Student: The target is an Mth938-like domain-containing protein from Hyphomicrobiales: MLRPGDLTRLGDRAPIASYGGGGFRIGQTRHDGSILILAGGVYAWPSPDIETGCAAIIERIRAREPADFFLLGTGATQIFPTAAVREAFELAGLGIEPMATSSACRTYNILLAEQRHFAAGLIAI

The starting nanobody, numbered sequentially, is: QVQLVESGGALVQPGGSLRLSCAASGFTGSPIRLRWYRQAPGKEREWVAGMYFITGDTSYEDSVKGRFTISRDDARNTVYLQMNSLKPEDTAVYYCNVRDSRDYWGQGTQVTVSS

Predicted structure:
């Protein structure tokens, strides 16, 4: 269950140097588990399920950590969110872009280097 | 200024083929993905196929899998939708939709599959 203010901050936004083994190396630091990358930094995502968490994520982005779209790494394979999740993001004016986590990490690094305004949720593999 | 121009729509017989093009210009950052949508008269716009530019990953709506293929020509900044084995149910206006930071839409191209 994800609520506003419940996010554990892990560090600053930085390039993803590696992924796998159930986690991510962000800059110089390894983080186990799935992560949310928002305007304010990198946060733990302990129950990484967009279907149950989308309302809270949307609220956090709209209230405090604005972004133009949400990049979703769905694990080992691309998994499209349900119509309900896609509609919730659309109604919020916030695009959602699902892809396999490996693809999401590469995309994240390129978008970060271009200083783009986006958020990401990356399910660990 | 961002511009998306679809072309290639035509009248074809059932079983025929068409290749649609979406030419893109005016983007300042890397485009993230392109999707093809279609809209038949009196129906809602529906997703048909998509491609992520950075990874090249493609995906297709079930009713077009095996018949439609998305590809690109980076030198021409153009994405194609090859449509084979066309059916009357494929009749629609086809739109390309591209995201860089925001969504952009073309004006559409008419595909008509006459029985």
């Amino acid at each position: 269950m994800l609520r506003p203010g419940d996010l554990t901050r892990l560090g600053d936004r930085a390039p993803i140097a590696s992924y796998g083994g159930g986690g991510f190396r962000i800059g110089q630091t390894r983080h186990d588990g799935s992560i949310l990358i928002l305007a304010g930094g990198v946060y733990a995502w302990p129950s990484p399920d967009i279907e149950t968490g989308c309302a809270a994520i949307i609220e956090r982005i709209r209230a405090r950590e604005p972004a133009d779209f949400f990049l979703l790494g769905t694990g080992a394979t691309q998994i499209f969110p349900t119509a309900a999740v896609r509609e919730a993001f659309e109604l919020a004016g916030l695009g959602i872009e699902p892809m396999a986590t490996s693809s999401a990490c590469r995309t994240y690094n390129i978008l970060l280097a271009e200083q783009r305004h986006f958020a990401a949720g990356l399910i660990a593999i | 200024q961002v511009q998306l121009v679809e072309s290639g729509g035509a009248l074809v017989q059932p079983g025929g083929s068409l290749r649609l093009s979406c030419a893109a210009s005016g983007f300042t950052g890397s485009p993230i993905r392109l999707r093809w949508y279609r809209q038949a008269p009196g129906k809602e716009r529906e997703w048909v196929a998509g491609m992520y530019f950075i990874t090249g990953d493609t995906s297709y709506e079930d009713s077009v899998k095996g018949r439609f293929t998305i590809s690109r020509d980076d030198a021409r900044n153009t994405v194609y939708l090859q449509m084979n084995s066309l059916k009357p149910e494929d009749t629609a206006v086809y739109y390309c939709n591209v995201r860089d930071s925001r969504d952009y839409w073309g004006q559409g191209t008419q595909v008509t599959v006459s029985s």

Tutor: All the structures and binding effects we discuss are computed predictions, not measurements.

Student: The binder's R33, in CDR1, forms a salt bridge with target E97, and its I54, in CDR2, rests against target T107 and I110. How is binding affected by R33Y with I54L?

Tutor: Very negatively, as predicted. The mutant has no reliable docked position. Tyrosine removes a positive charge and leucine reshapes a hydrophobic contact, and either could be responsible.

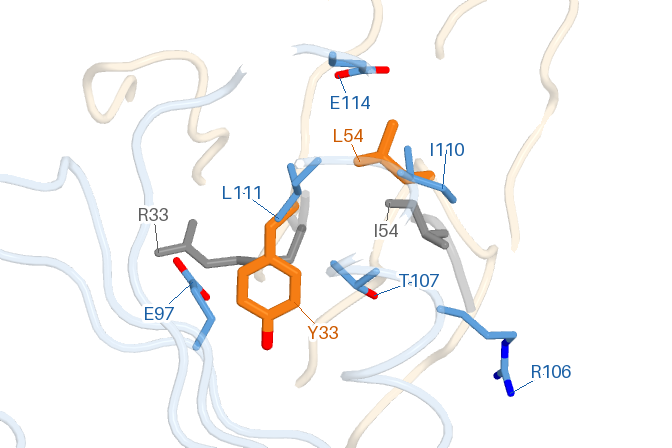
R33Y and I54L near target E97, T107 and I110, with old side chains gray, new ones orange and target residues blue. Only one of the repeated predictions is pictured each time, with dashes for its possible hydrogen bonds; the text counts only contacts that most of the models share.

Student: Explain what I54A alone does to binding, given that contact with target T107 and I110.

Tutor: It is predicted to impair binding severely, again leaving no trustworthy pose. Alanine is probably too short to cover that patch of helix.

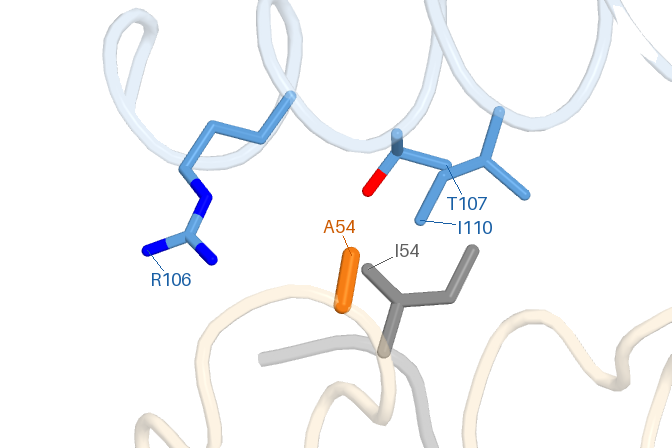
I54A beside target R106, T107 and I110.

Student: S30, in CDR1, hydrogen-bonds to target E114, and its backbone bonds to both E114 and R116. Is the S30L mutant worse than the best design so far?

Tutor: No, it is predicted to be about equivalent. The backbone bond to R116 survives while the bonds to E114 go, suggesting that those are dispensable.

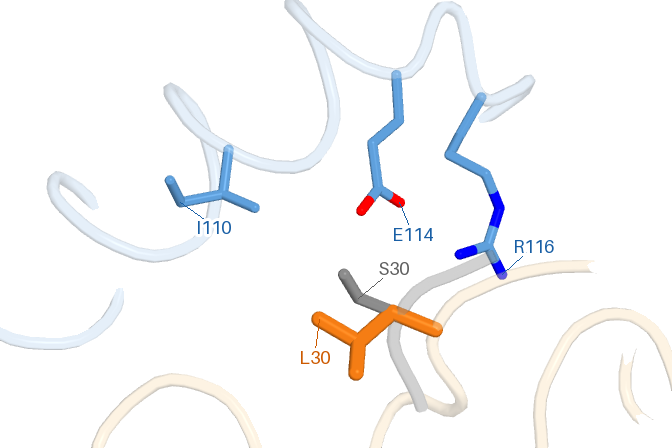
S30L beside target I110, E114 and R116.

Student: T55, in CDR2, sits against target S103. Does T55A help or hurt?

Tutor: It helps, according to the prediction, and we keep it. Alanine still touches S103. A smaller side chain may settle more easily against the helix, though the contacts show no clear cause.

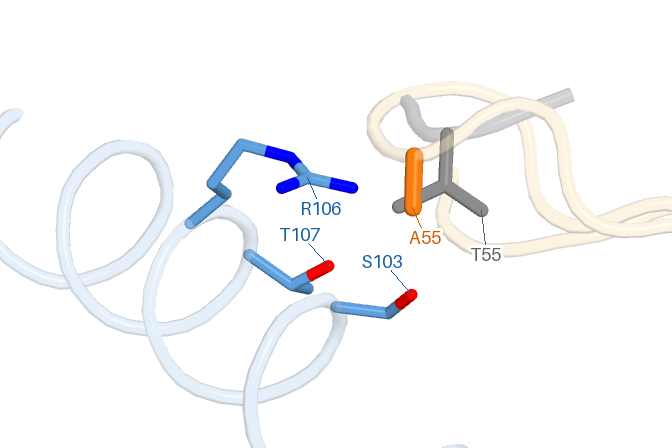
T55A beside target S103, R106 and T107.

Student: Y52, in CDR2, lies across target E97, P98 and M99, hydrogen-bonding to E97 and the P98 backbone. A55 touches target S103. What is your best estimate for Y52R with A55I: is binding strengthened, weakened or preserved?

Tutor: Greatly weakened, by this estimate. R52 touches M99 and bonds to target Q78, but loses E97 and P98. I55 still meets S103. The binder's R35 also loses its salt bridge to E97, and its D57 a hydrogen bond to S103. The damage seems widespread, and I cannot assign it to one edit.

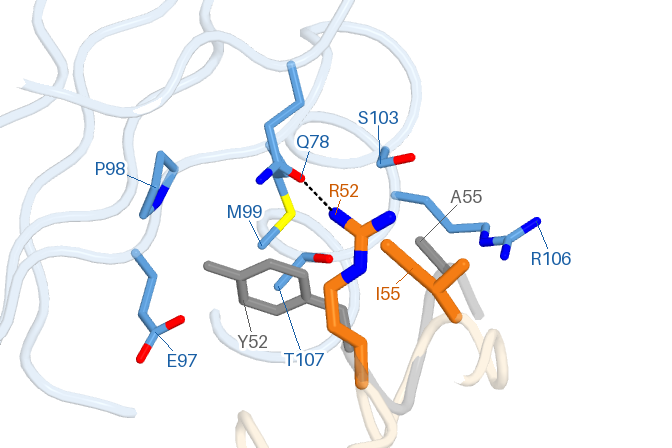
Y52R and A55I near target Q78, E97, P98, M99 and S103.

Student: Back to S30 and its bonds to target E114 and R116. How does S30R affect binding?

Tutor: Positively, in the prediction, so it joins T55A. Arginine lies against E114 and forms a salt bridge, keeping the backbone bond to R116. The binder's I54 also reaches target L111. Since leucine brought no gain, the charge pairing probably matters.

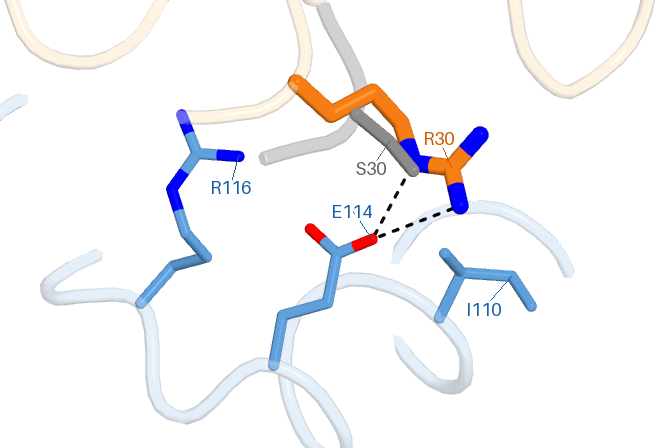
S30R beside target I110, E114 and R116.

Student: R102, in CDR3, has no lasting contact with the target. Explain what R102G does.

Tutor: It impairs predicted binding. Glycine makes no lasting contact either, so the contacts do not explain this. It might loosen the loop, or remove charge that helps at a distance.

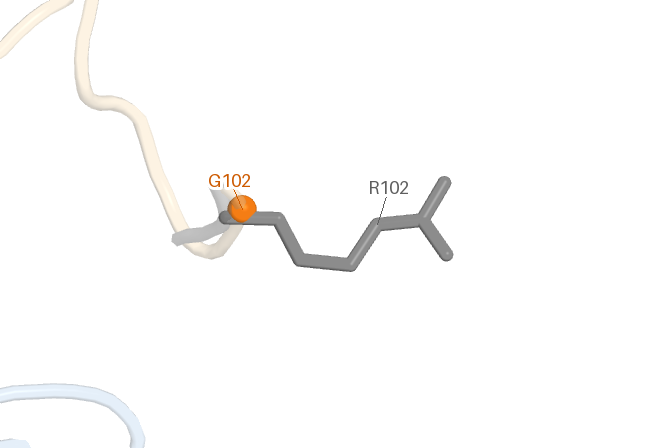
R102G, with no target residue near enough to draw.

Student: R35, in CDR1, pairs with target E97, and A55 touches target S103. Is the mutant with R35S and A55F worse than the best design so far?

Tutor: Yes, it is predicted to be much worse. S35 makes no stable contact, and F55 lies against target R106 and I110 instead of S103. The binder's I32 gains target R116, but R30 packs less against E114 and Y52 less against P98. The missing salt bridge, the bulky ring or both could be to blame.

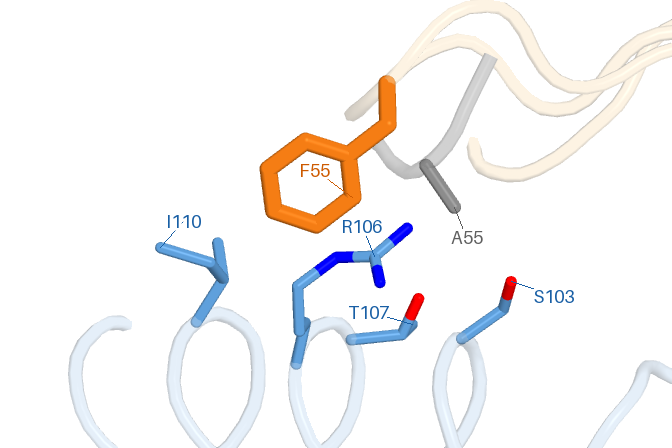
A55F beside target S103, R106, T107 and I110.

Student: In CDR3, the D100 backbone bonds to target R116, and D103 sits near the like charge of target E90. Do D100S and D103S together help or hurt?

Tutor: They are predicted to help, and both carry forward. S100 keeps the backbone bond, while the binder's S103 has no persistent contact. Relief of repulsion from E90 is plausible, as is a benefit from less negative charge overall, but neither edit is tested alone.

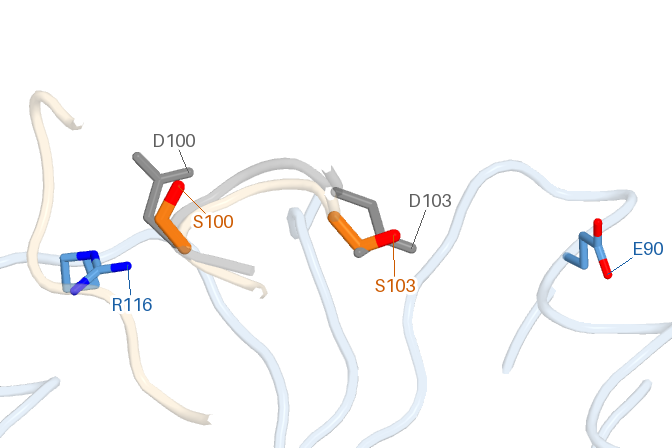
D100S and D103S with target E90 and R116.

Student: R33 pairs with target E97, and Y52 covers target E97, P98 and M99. Would you estimate that R33N with Y52W strengthens, weakens or preserves binding?

Tutor: Weakens it greatly, by this estimate. N33 offers E97 a hydrogen bond in place of a salt bridge. W52 touches target L71, E97 and M99 and keeps the P98 backbone bond, but no longer bonds to E97. The binder's R35 gains a bond to the target's I96 backbone, while R30 and S101 lose packing on target E114 and D68, respectively. Poorer pairing with E97 may be the cost, and both edits contribute to that change.

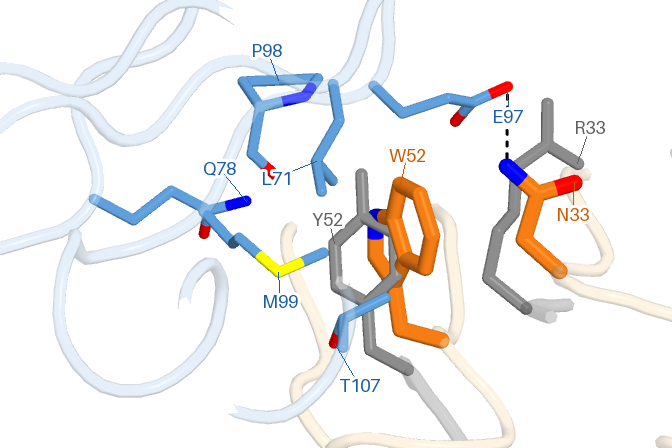
R33N and Y52W near target L71, E97, P98 and M99.

Student: R99, in CDR3, rests against target F69 and E97 and makes a salt bridge to E97. How is binding affected by R99Y?

Tutor: The predicted effect is strongly negative. Tyrosine keeps F69 and bonds to the target's D68 backbone, but loses E97, and the binder's S101 comes away from D68. This single edit suggests that a neutral ring cannot replace the positive charge here.

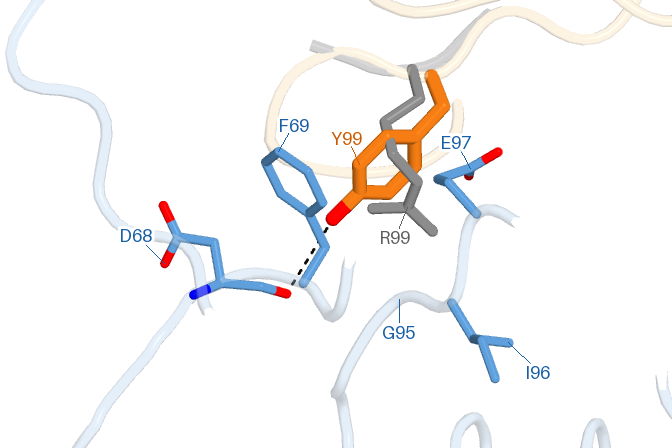
R99Y beside target D68, F69, G95, I96 and E97.

Student: Explain what Y52D does, given the tyrosine's hold on target E97, P98 and M99.

Tutor: It is expected to impair binding. Aspartate touches only M99. The binder's R30 gains target I110, and R35 gains target F80 and the P98 backbone, but I32 loses target L111. Likely reasons are the missing ring and a negative charge placed near E97.

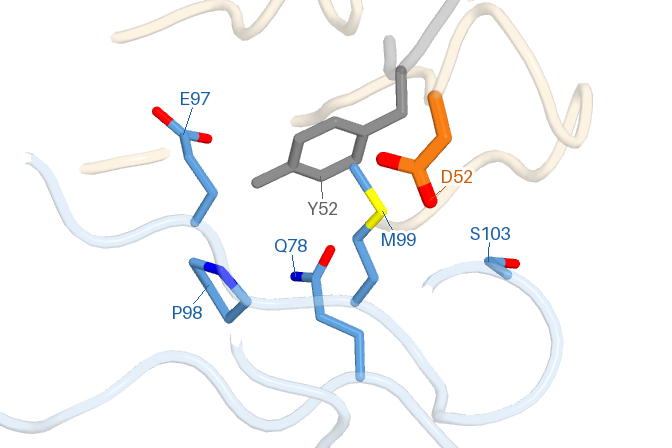
Y52D beside target Q78, E97, P98 and M99.

Student: S101, in CDR3, touches target D68. Is the S101T mutant worse than the best design so far?

Tutor: No, their predicted binding is much the same, so serine stays. Threonine also touches D68, and its extra methyl group apparently adds little.

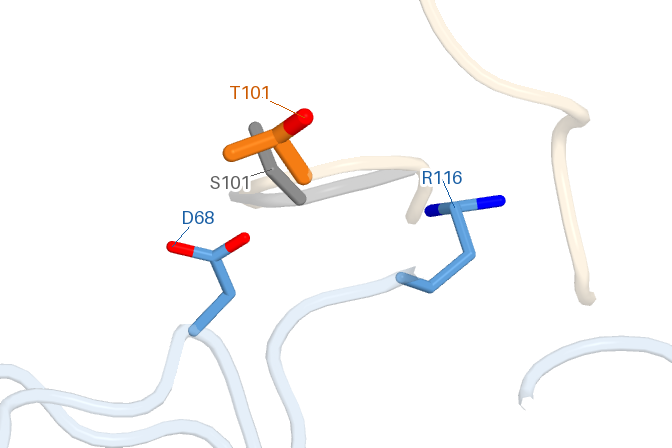
S101T beside target D68 and R116.

Student: R99 contacts target F69 and E97, and the S100 backbone bonds to target R116. Does R99Y combined with S100F help or hurt?

Tutor: It hurts predicted binding badly. Y99 touches target F69, G95 and E97 and bonds to the D68 and G95 backbones. F100 keeps its backbone bond and leans on R116. The binder's I32 gains E97, while R30 loses packing on E114. As with R99Y alone, the salt bridge from position 99 is gone, and the added contacts do not seem to compensate.

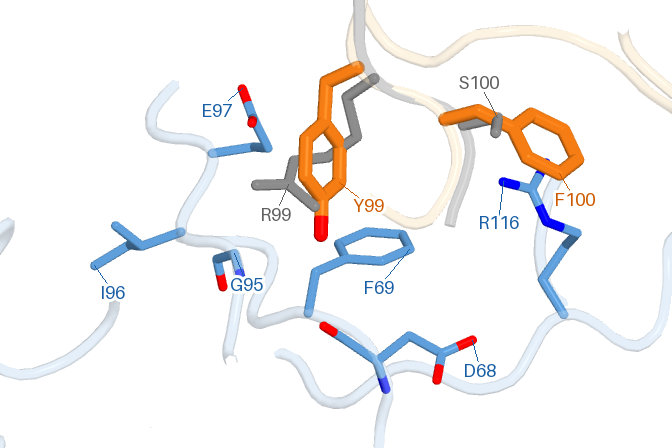
R99Y and S100F near target D68, F69, G95, E97 and R116.

Student: R30 pairs with target E114 and bonds to target R116 through its backbone. S59, in CDR2, now hydrogen-bonds to target Q78. What is your estimate for R30W with S59Q?

Tutor: Binding weakens greatly, by this estimate. W30 lies against target I110 and E114, with backbone bonds to E114 and R116, but has no salt bridge. Q59 touches Q78 without the hydrogen bond, and the binder's S100 bonds to R116 through its side chain instead. Serine and leucine at 30 are tolerated without a salt bridge, so tryptophan's bulk or S59Q may add to the loss.

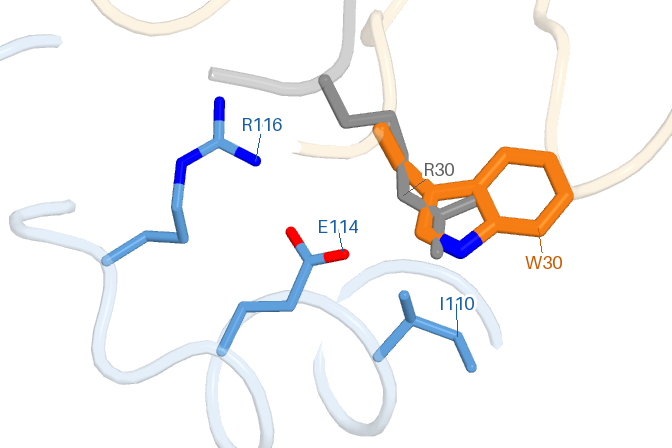
R30W beside target I110, E114 and R116.

Student: I32, in CDR1, nestles against target F69 and L111, and Y52 spans target E97 to M99. How do I32G and Y52G together affect binding?

Tutor: Very negatively, by the prediction, with no dependable pose remaining. The glycines probably strip away too much hydrophobic surface and may loosen both loops, though their separate effects are unknown.

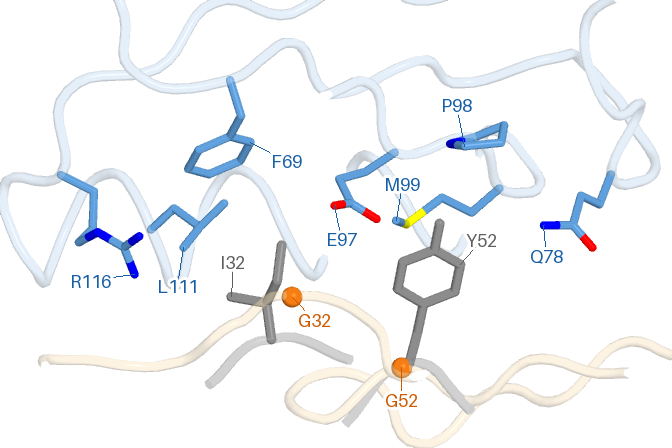
I32G and Y52G near target F69, E97, P98, M99 and L111.

Student: Which design comes out best overall?

Tutor: The one with S30R, T55A, D100S and D103S, which has a confidently modelled interface and far better predicted binding than the start: QVQLVESGGALVQPGGSLRLSCAASGFTGRPIRLRWYRQAPGKEREWVAGMYFIAGDTSYEDSVKGRFTISRDDARNTVYLQMNSLKPEDTAVYYCNVRSSRSYWGQGTQVTVSS

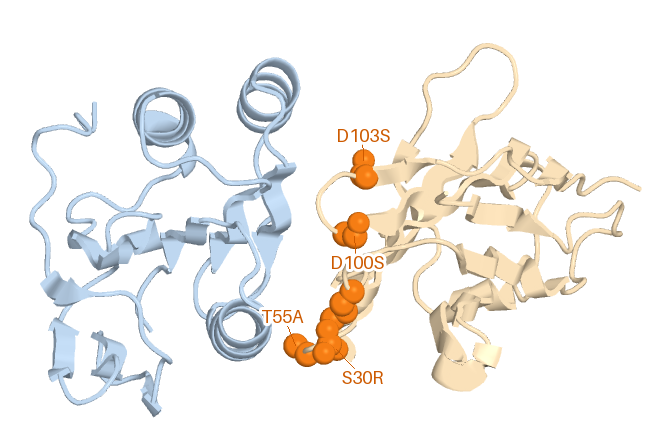
The final complex, with the target pale blue, the binder pale orange and side chains that differ from the start as orange spheres.

Student: So what does this target want from a binder?

Tutor: The predictions favor positive charge facing its glutamates: binder R33, R35 and R99 around target E97, and R30 beside target E114. Of the three at E97, only R99 is tested alone. They favor hydrophobic cover from I32 on target F69 and L111 and from I54 on target T107 and I110, plus tyrosine at 52, whose ring and hydroxyl suit the E97 to M99 strand.

Small side chains do well at the binder's other contacts: alanine at 55, serine at 100, and serine or threonine at 101. The favored design also keeps hydrogen bonds from D57 to target S103, from S59 to target Q78, and from the backbone at 30 and 100 to target R116.

The predictions argue against shrinking I54, replacing Y52, trading interface arginines for neutral residues or putting glycine at 102. More tentatively, they disfavor bulk at 55 and an acidic side chain near target E90.